Mutations in a minibinder directed at a Bacteroidota pyr operon regulator

A phenylalanine, set among arginines and glutamates on a helical surface, marked the binding site. The target was the bifunctional pyr operon transcriptional regulator/uracil phosphoribosyltransferase of a Bacteroidota bacterium, or possibly one domain of it, and the binder had 68 residues. All structures and binding effects described here were computed, and experiments might show otherwise.

Target sequence: MVLMSEKRIARSLHRMAFEILEYAGDHDVMLIGINVRGYAVANLLNEFLMKVHPGKTKLIQMDAEEQVSRDQQVTVCEPGTVLVFVDDVIFSGLTLHRAMLRFPNLEDAQNVLVAALIDRGHRRLPIRADITGMHVPTKFDEHIRLRLQNHKPYEVELLPWPTNM

Starting binder sequence: NNETPEEKRQRDLRKMKKGAKELIKFYKDNGIITKDQADAFIKQADAAVDPDDIAAVIRGLKRIEEAQ

In silico complex, binder last:
């Protein structure tokens, strides 16, 4: 089942960019896309943000599941920057928690926000999205998948759990 | 850059107004709001004097979408 079309994704991210602006005022913003899909969402979100935000924006990708290698550079933010961690789907909060733990100077940020295209509301950790595209009812024991086309968000699908297969 | 702080504030506000009106049209074209609602939101955005007025427009769009 299709939860979000390409047009709905774009409309939602455009609105979410304004929600980020409300938090950021004229402070600079760093978007931190979590994994490949989080980065694809963050990239489109950044396109909308640049159209309306008076401050500078920066976009990075952070792979939450990757083992740390000696050649990885640690990215820091300038003090007073608004940090926005961006994911495609928040389920348990574990991926987000791992990403935040890897960020070295989180406490120097002006604000730290979480943005997600989909929030399922079924959390194992006390981490919630401050800005969401859609809330999906927790009564569905199903999987949600963001499809990418040419590295861009294309469609959000609800995939049924095959209980009768 | 010879732009005064007030000139910068007005330029930034015009940028926000343009973006807000694009979003309002996107909501109308997708059938989330009616033409009459879009016209009212556009008038509200045009009347904005600060970023908080723009934020109120965005919250209005979000409220209508969430009620559906």
């Amino acid at each position: 089942m299709v939860l979000m079309s390409e047009k709905r994704i774009a409309r939602s991210l455009h609105r979410m960019a304004f929600e980020i602006l409300e938090y950021a005022g004229d402070h600079d913003v760093m978007l931190i896309g979590i994994n490949v899909r989080g980065y694809a969402v963050a990239n489109l979100l950044n396109e909308f943000l640049m159209k309306v935000h008076p401050g500078k924006t920066k976009l990075i990708q952070m792979d939450a599941e990757e083992q740390v290698s000696r050649d990885q550079q640690v990215t820091v933010c300038e003090p007073g920057t608004v940090l926005v961690f961006v994911d495609d789907v928040i389920f348990s909060g574990l991926t987000l928690h791992r990403a935040m733990l890897r960020f070295p100077n989180l406490e120097d940020a002006q604000n730290v926000l979480v943005a997600a295209l989909i929030d399922r509301g079924h959390r194992r950790l006390p981490i919630r999205a401050d800005i969401t595209g859609m809330h999906v009812p927790t009564k569905f024991d199903e999987h949600i998948r963001l499809r990418l086309q040419n590295h861009k968000p294309y469609e959000v699908e609800l995939l049924p759990w095959p209980t009768n297969m | 850059n010879n732009e005064t702080p007030e000139e910068k504030r007005q330029r930034d506000l015009r940028k926000m107004k343009k973006g807000a009106k694009e979003l309002i049209k996107f909501y109308k074209d997708n059938g989330i709001i009616t033409k009459d609602q879009a016209d009212a939101f556009i008038k509200q955005a045009d009347a904005a004097v600060d970023p908080d007025d723009i934020a109120a427009v965005i919250r209005g769009l979000k409220r209508i979408e969430e009620a559906q």

That phenylalanine, target Phe18, lay against binder Leu23 of helix 1 and Ile54 and Ile58 of helix 3. Helix 1 ran from target Pro54 to target Ala10 and Arg11, while helix 3 formed salt bridges with target Arg11, Arg15, Glu19 and Glu22. Each round mutated the working design, meaning the best one so far, and was compared with it.

Round 1. The mutation p.Met16Ile replaced a helix 1 methionine that rested on target Leu21 and Pro54. With it in place, the binder was predicted to bind better, and this became the working design. Ile16 touched only Leu21. Elsewhere, binder Glu65 switched its salt bridge from target Arg15 to Arg8, and binder Lys62 stopped packing against target Glu19. A less flexible hydrophobic side chain may have suited Leu21, although the contacts did not clearly explain the gain.

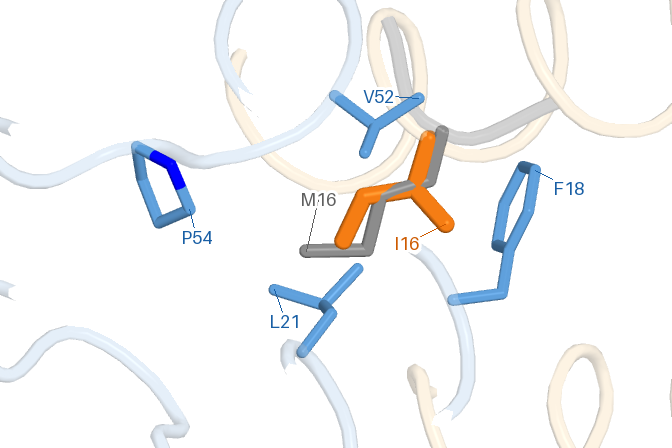
Binder p.Met16Ile with target Phe18, Leu21, Val52 and Pro54, showing the old side chain in gray, the new one in orange and target residues in blue. Each close-up shows one of several predicted models, with close polar atoms joined by dashes; the text counts only contacts that most of the models share.

Round 2. In helix 1, p.Lys15Glu altered a lysine that hydrogen-bonded to the backbone of target Met50 and His53 and lay against Lys51 and Val52. In models of the complex, the variant bound far less favorably than the working design. No reliable placement on the target emerged. Lysine can donate hydrogen bonds to backbone carbonyls at a helix end, whereas glutamate cannot and would probably be repelled by them.

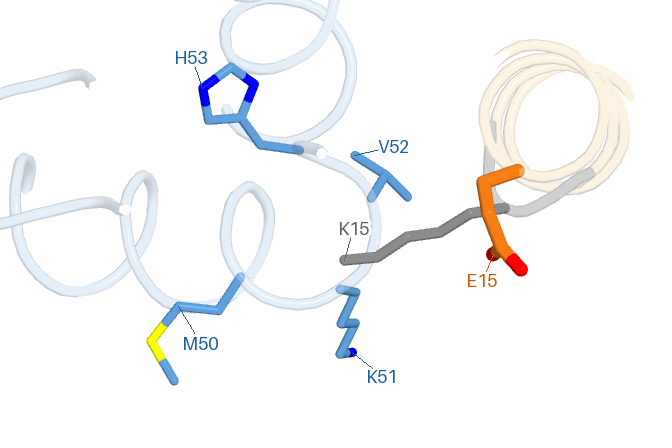
Binder p.Lys15Glu with target Met50, Lys51, Val52 and His53.

Round 3. The mutation p.Ile16Arg changed the isoleucine bearing on target Leu21. Carrying it, the binder was greatly impaired in predicted binding. Arg16 still reached Leu21, but binder Lys15 lost its hydrogen bond to target Met50, binder Leu23 left target Phe18, and binder Glu65 returned from target Arg8 to Arg15. A long, charged side chain at this hydrophobic spot may have unsettled helix 1.

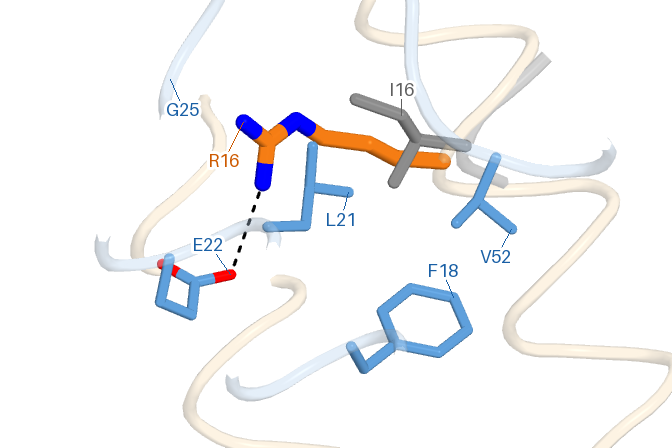
Binder p.Ile16Arg with target Phe18, Leu21, Glu22, Gly25 and Val52.

Round 4. In helix 3, p.Lys62Arg replaced a lysine that formed a salt bridge with target Glu19 and lay against the similarly charged target Arg15. This counted as a gain in predicted binding and was carried forward. Arg62 kept those interactions and added hydrogen bonding to target Thr132, including its backbone. The broader guanidinium group probably allowed it to engage more partners at the same charge.

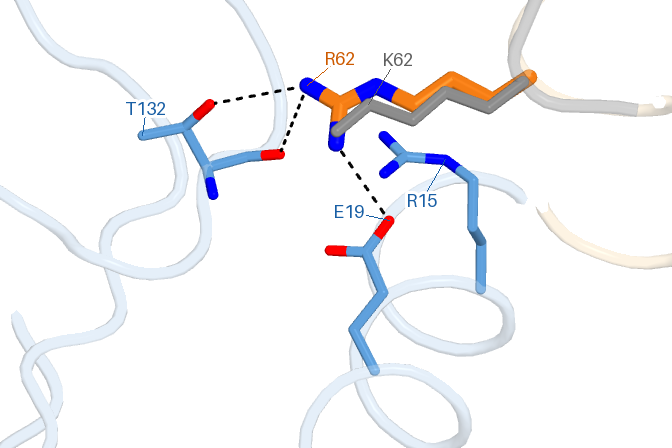
Binder p.Lys62Arg with target Arg15, Glu19 and Thr132.

Round 5. The mutation p.Asn30Trp removed a helix 1 asparagine that leaned on target Arg11 and hydrogen-bonded to it. Under this change, computed binding was far worse. Trp30 touched target Lys7 instead of Arg11. The bulky ring apparently could not make up for the loss of a small polar partner for the arginine.

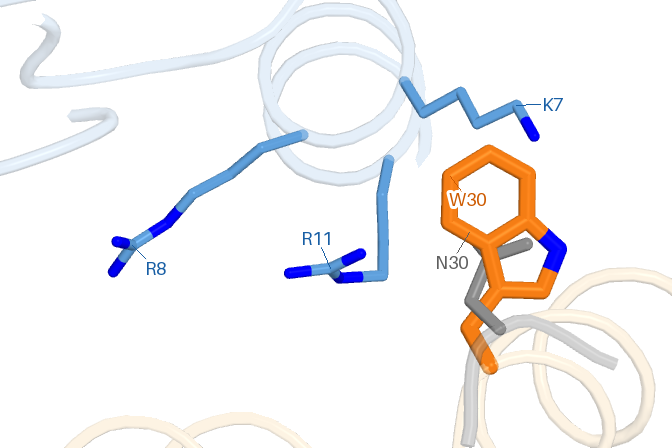
Binder p.Asn30Trp with target Lys7, Arg8 and Arg11.

Round 6. In helix 3, p.Leu61Phe enlarged a leucine that had no consistent contact with the target. With it in place, the binder was expected to bind much worse. The model could not position the variant with confidence. Target contacts offered no explanation, but the ring may have disturbed the binder's own packing.

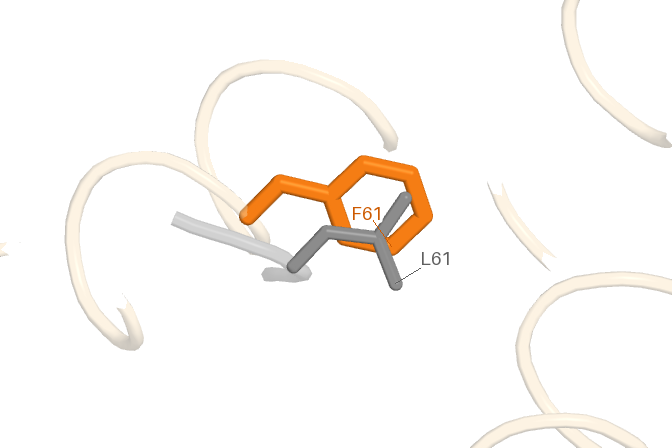
Binder p.Leu61Phe, with no target residue near enough to be drawn.

Round 7. The mutation p.Asp12Asn neutralized a helix 1 aspartate that sat against target Pro54. The modelled variant bound far less favorably than the working design. It had no dependable bound arrangement. Asparagine is nearly the same shape as aspartate, so the Pro54 contact did not account for so large an effect.

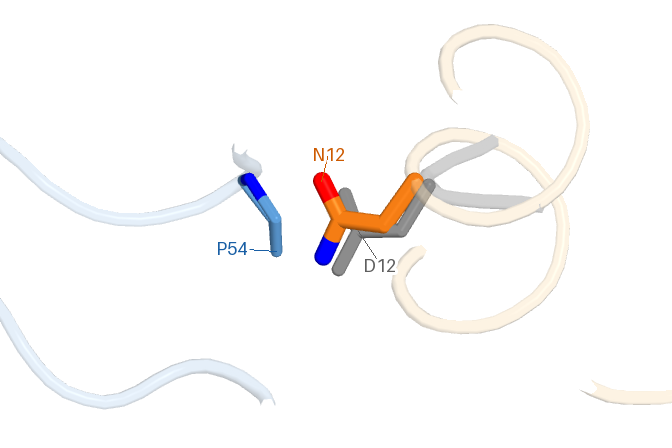
Binder p.Asp12Asn, laid onto the earlier design's pose, with target Pro54.

Round 8. In helix 1, p.Leu23Ser shortened a leucine nestled among target His14, Arg15 and Phe18. Carrying the serine, the binder was severely impaired in predicted binding. No convincing complex was obtained. A small polar side chain probably left a gap at the center of the interface, where leucine had covered the Phe18 ring.

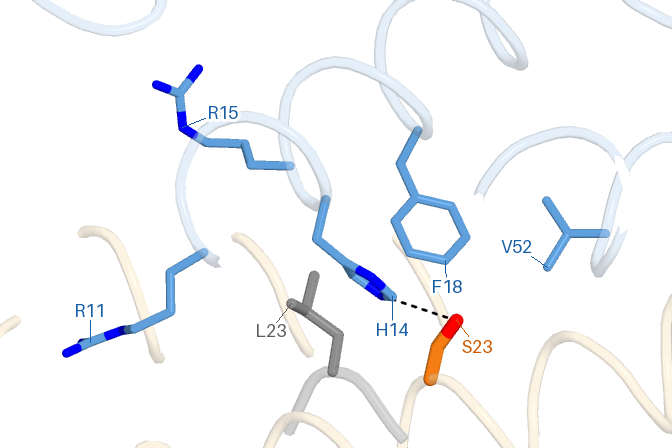
Binder p.Leu23Ser with target Arg11, His14, Arg15, Phe18 and Val52.

Round 9. The pair p.Phe26Met + p.Asn30Asp changed two helix 1 residues. Phe26 had rested on target Ala10 and Arg11, and Asn30 had touched and hydrogen-bonded to Arg11. The pair amounted to a predicted improvement, and both mutations entered the working design. Met26 retained the old contacts and also reached target His14, while Asp30 formed a salt bridge with Arg11. Flexible packing and charge pairing could each have helped, but neither mutation was tested alone.

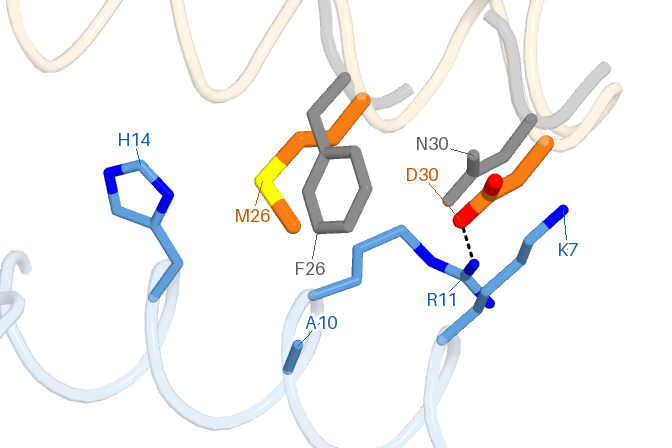
Binder p.Phe26Met + p.Asn30Asp with target Lys7, Ala10, Arg11 and His14.

Round 10. The mutation p.Gly19Val added a side chain where helix 1 only grazed target His14, Phe18 and Val52. Under it, predicted binding was much worse. Val19 pressed against those residues and target Phe48, and gained a hydrogen bond to His14 involving the backbone. However, binder Asp12 lost target Pro54, and binder Lys15 lost its hold on target Met50 and Lys51. Glycine probably allowed a close approach that valine wedged open.

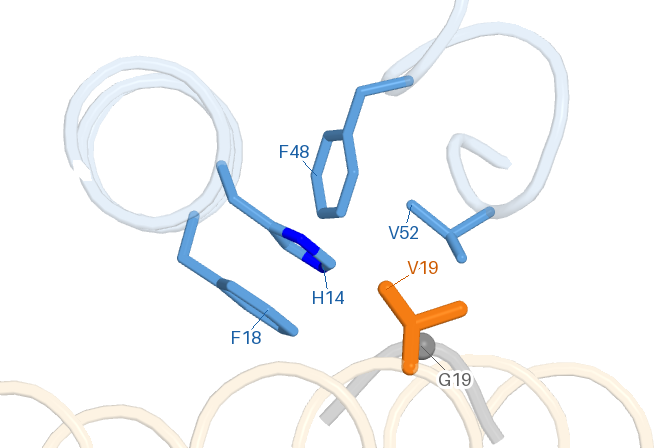
Binder p.Gly19Val with target His14, Phe18, Phe48 and Val52.

Round 11. In helix 1, p.Ala20Phe + p.Glu22Phe replaced an alanine touching target Phe18 and a glutamate salt-bridged to target Lys51. With both in place, the binder was predicted to bind worse. Phe20 still met Phe18, Phe22 lay on target His14 with the Lys51 bridge gone, and binder Glu65 regained a bridge to target Arg15. Either the lost charge pair or crowding at position 20 could have been responsible.

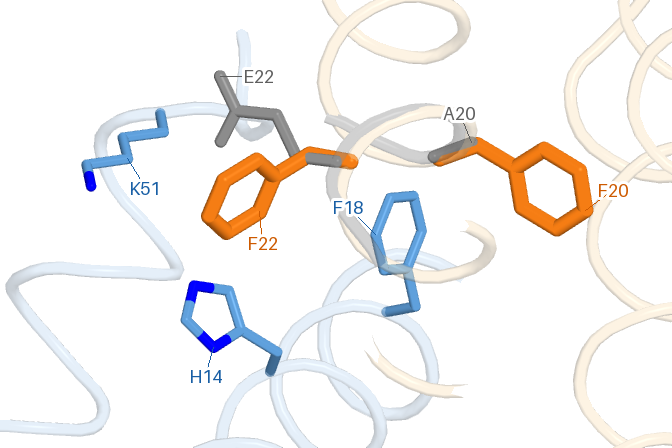
Binder p.Ala20Phe + p.Glu22Phe with target His14, Phe18 and Lys51.

Round 12. The pair p.Gln10Glu + p.Asp12Asn altered a helix 1 glutamine with no lasting target contact and the aspartate beside target Pro54. In the computed complex, the variant bound about as favorably as the working design, which was left unchanged. Glu10 stayed clear of the target, and Asn12 kept the Pro54 contact. Given round 7, Glu10 may have restored a useful negative charge, but the mutations adopted in round 9 could equally have made Asn12 tolerable.

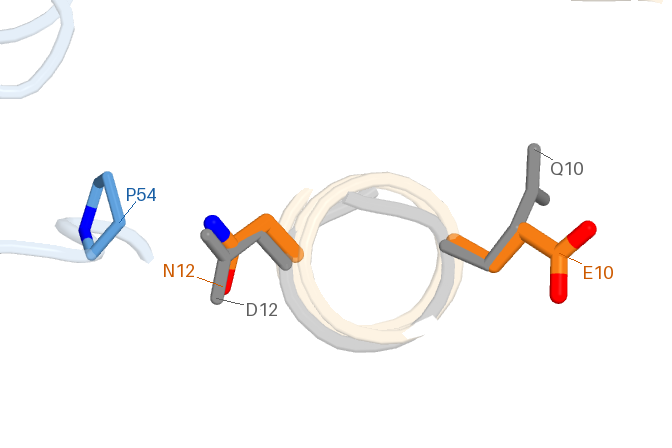
Binder p.Gln10Glu + p.Asp12Asn with target Pro54.

Round 13. The mutation p.Leu61Phe was tried on the current working design, where this helix 3 leucine still lacked a stable target contact. Carrying it, the binder was impaired in predicted binding, though less sharply than in round 6. Phe61 made no persistent contact with the target either. Both results were consistent with an indirect effect on the packing of the binder's helices.

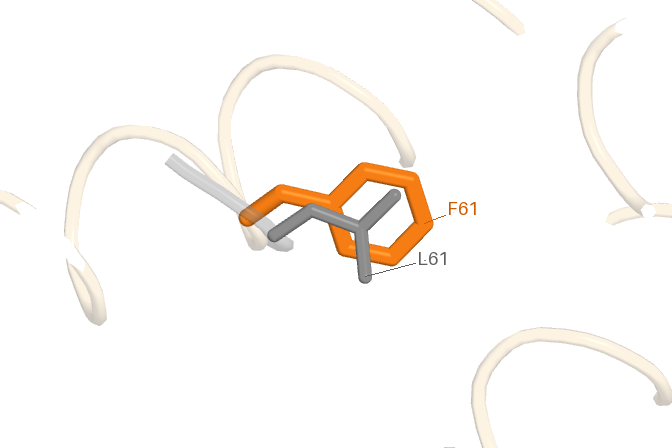
Binder p.Leu61Phe, with no target residue within drawing range.

Round 14. In helix 2, p.Ala40Lys replaced an alanine that did not regularly touch the target. It was judged roughly neutral for predicted binding and was not retained. Lys40 also stayed out of the interface, where its added length and charge presumably mattered little.

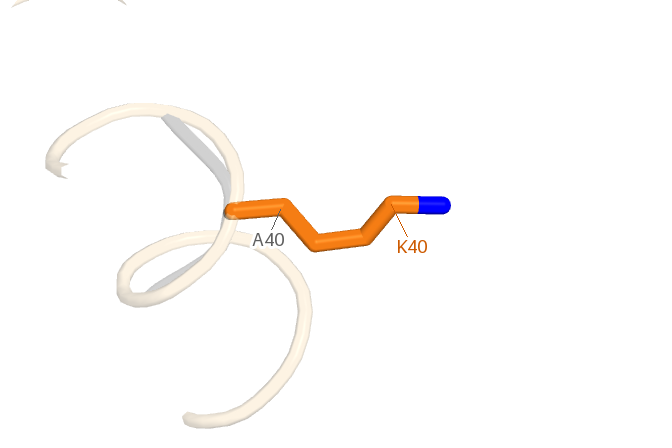
Binder p.Ala40Lys, with no target residue close enough to appear.

Round 15. The mutation p.Glu65Gln neutralized a helix 3 glutamate that formed salt bridges with target Arg8 and Arg11. Under this change, modelled binding was worse. Gln65 lay against Arg8 and hydrogen-bonded to Arg11, but the salt bridges were gone. Because the two side chains are similar in size, the negative charge was probably what suited these arginines.

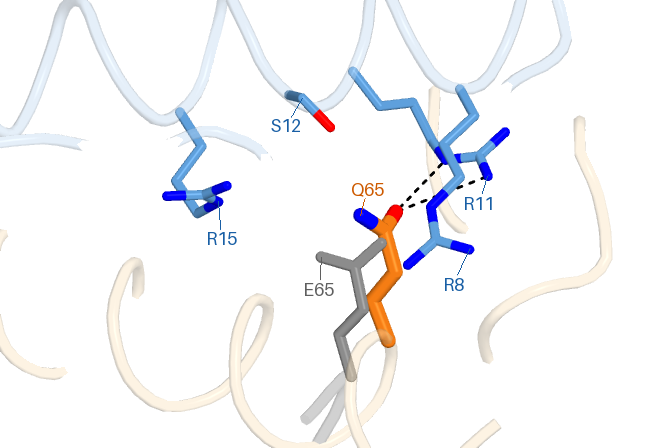
Binder p.Glu65Gln with target Arg8, Arg11, Ser12 and Arg15.

Round 16. In helix 2, p.Asp39Glu lengthened an aspartate that had no sustained target contact. With it in place, the binder was expected to bind about the same, and the mutation was not kept. Glu39 preserved the charge and likewise remained off the interface, which probably explained the lack of effect.

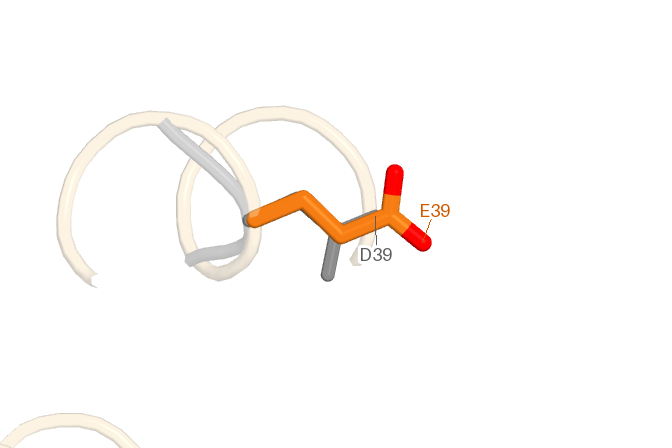
Binder p.Asp39Glu, with no target residue near enough to be shown.

The best design was the one reached in round 9, carrying p.Met16Ile + p.Phe26Met + p.Asn30Asp + p.Lys62Arg. Its predicted binding was far better than that of the starting binder, and its interface was modelled with confidence.

Final binder sequence: NNETPEEKRQRDLRKIKKGAKELIKMYKDDGIITKDQADAFIKQADAAVDPDDIAAVIRGLRRIEEAQ

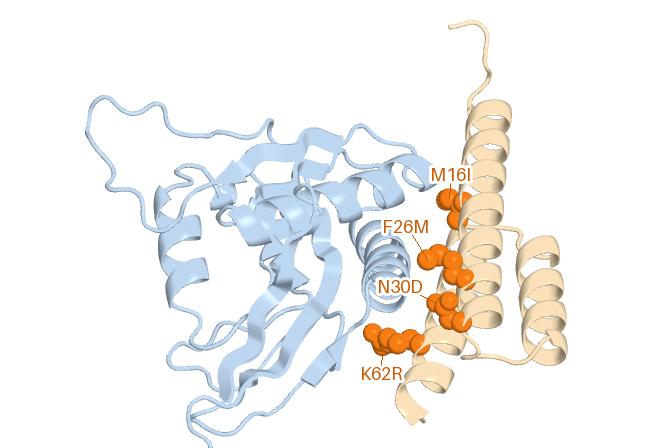
The whole final complex, with the target in pale blue, the binder in pale orange and the side chains that differ from the start as orange spheres.

For this target, the predictions favored a close-fitting hydrophobic center. Binder Leu23 covered target Phe18, joined by Ala20 and the untested Ile54 and Ile58, and binder Gly19 left room for a close approach. Isoleucine was the preferred residue at binder position 16, against target Leu21. Binder Met26, supported only together with Asp30, spanned target Ala10, Arg11 and His14.

Around that center, the models favored complementary charges. Binder Asp30 and Glu65 met target Arg11, with Glu65 also reaching Arg8, and binder Glu22 paired with target Lys51. Binder Lys15 engaged the target backbone at Met50 and His53, and the untested binder Arg59 paired with target Glu22. Arginine was preferred to lysine at binder position 62, opposite target Glu19, although its bonds to target Thr132 did not persist in the final model.

The predictions argued against reversing the charge at binder position 15, adding one at 16, removing it at 65, or placing a small polar residue at 23. They also disfavored added bulk at binder positions 19, 30 and 61, and phenylalanines at 20 and 22 together. Aspartate remained the safer choice at binder position 12, while the mutations tried in helix 2 made little predicted difference.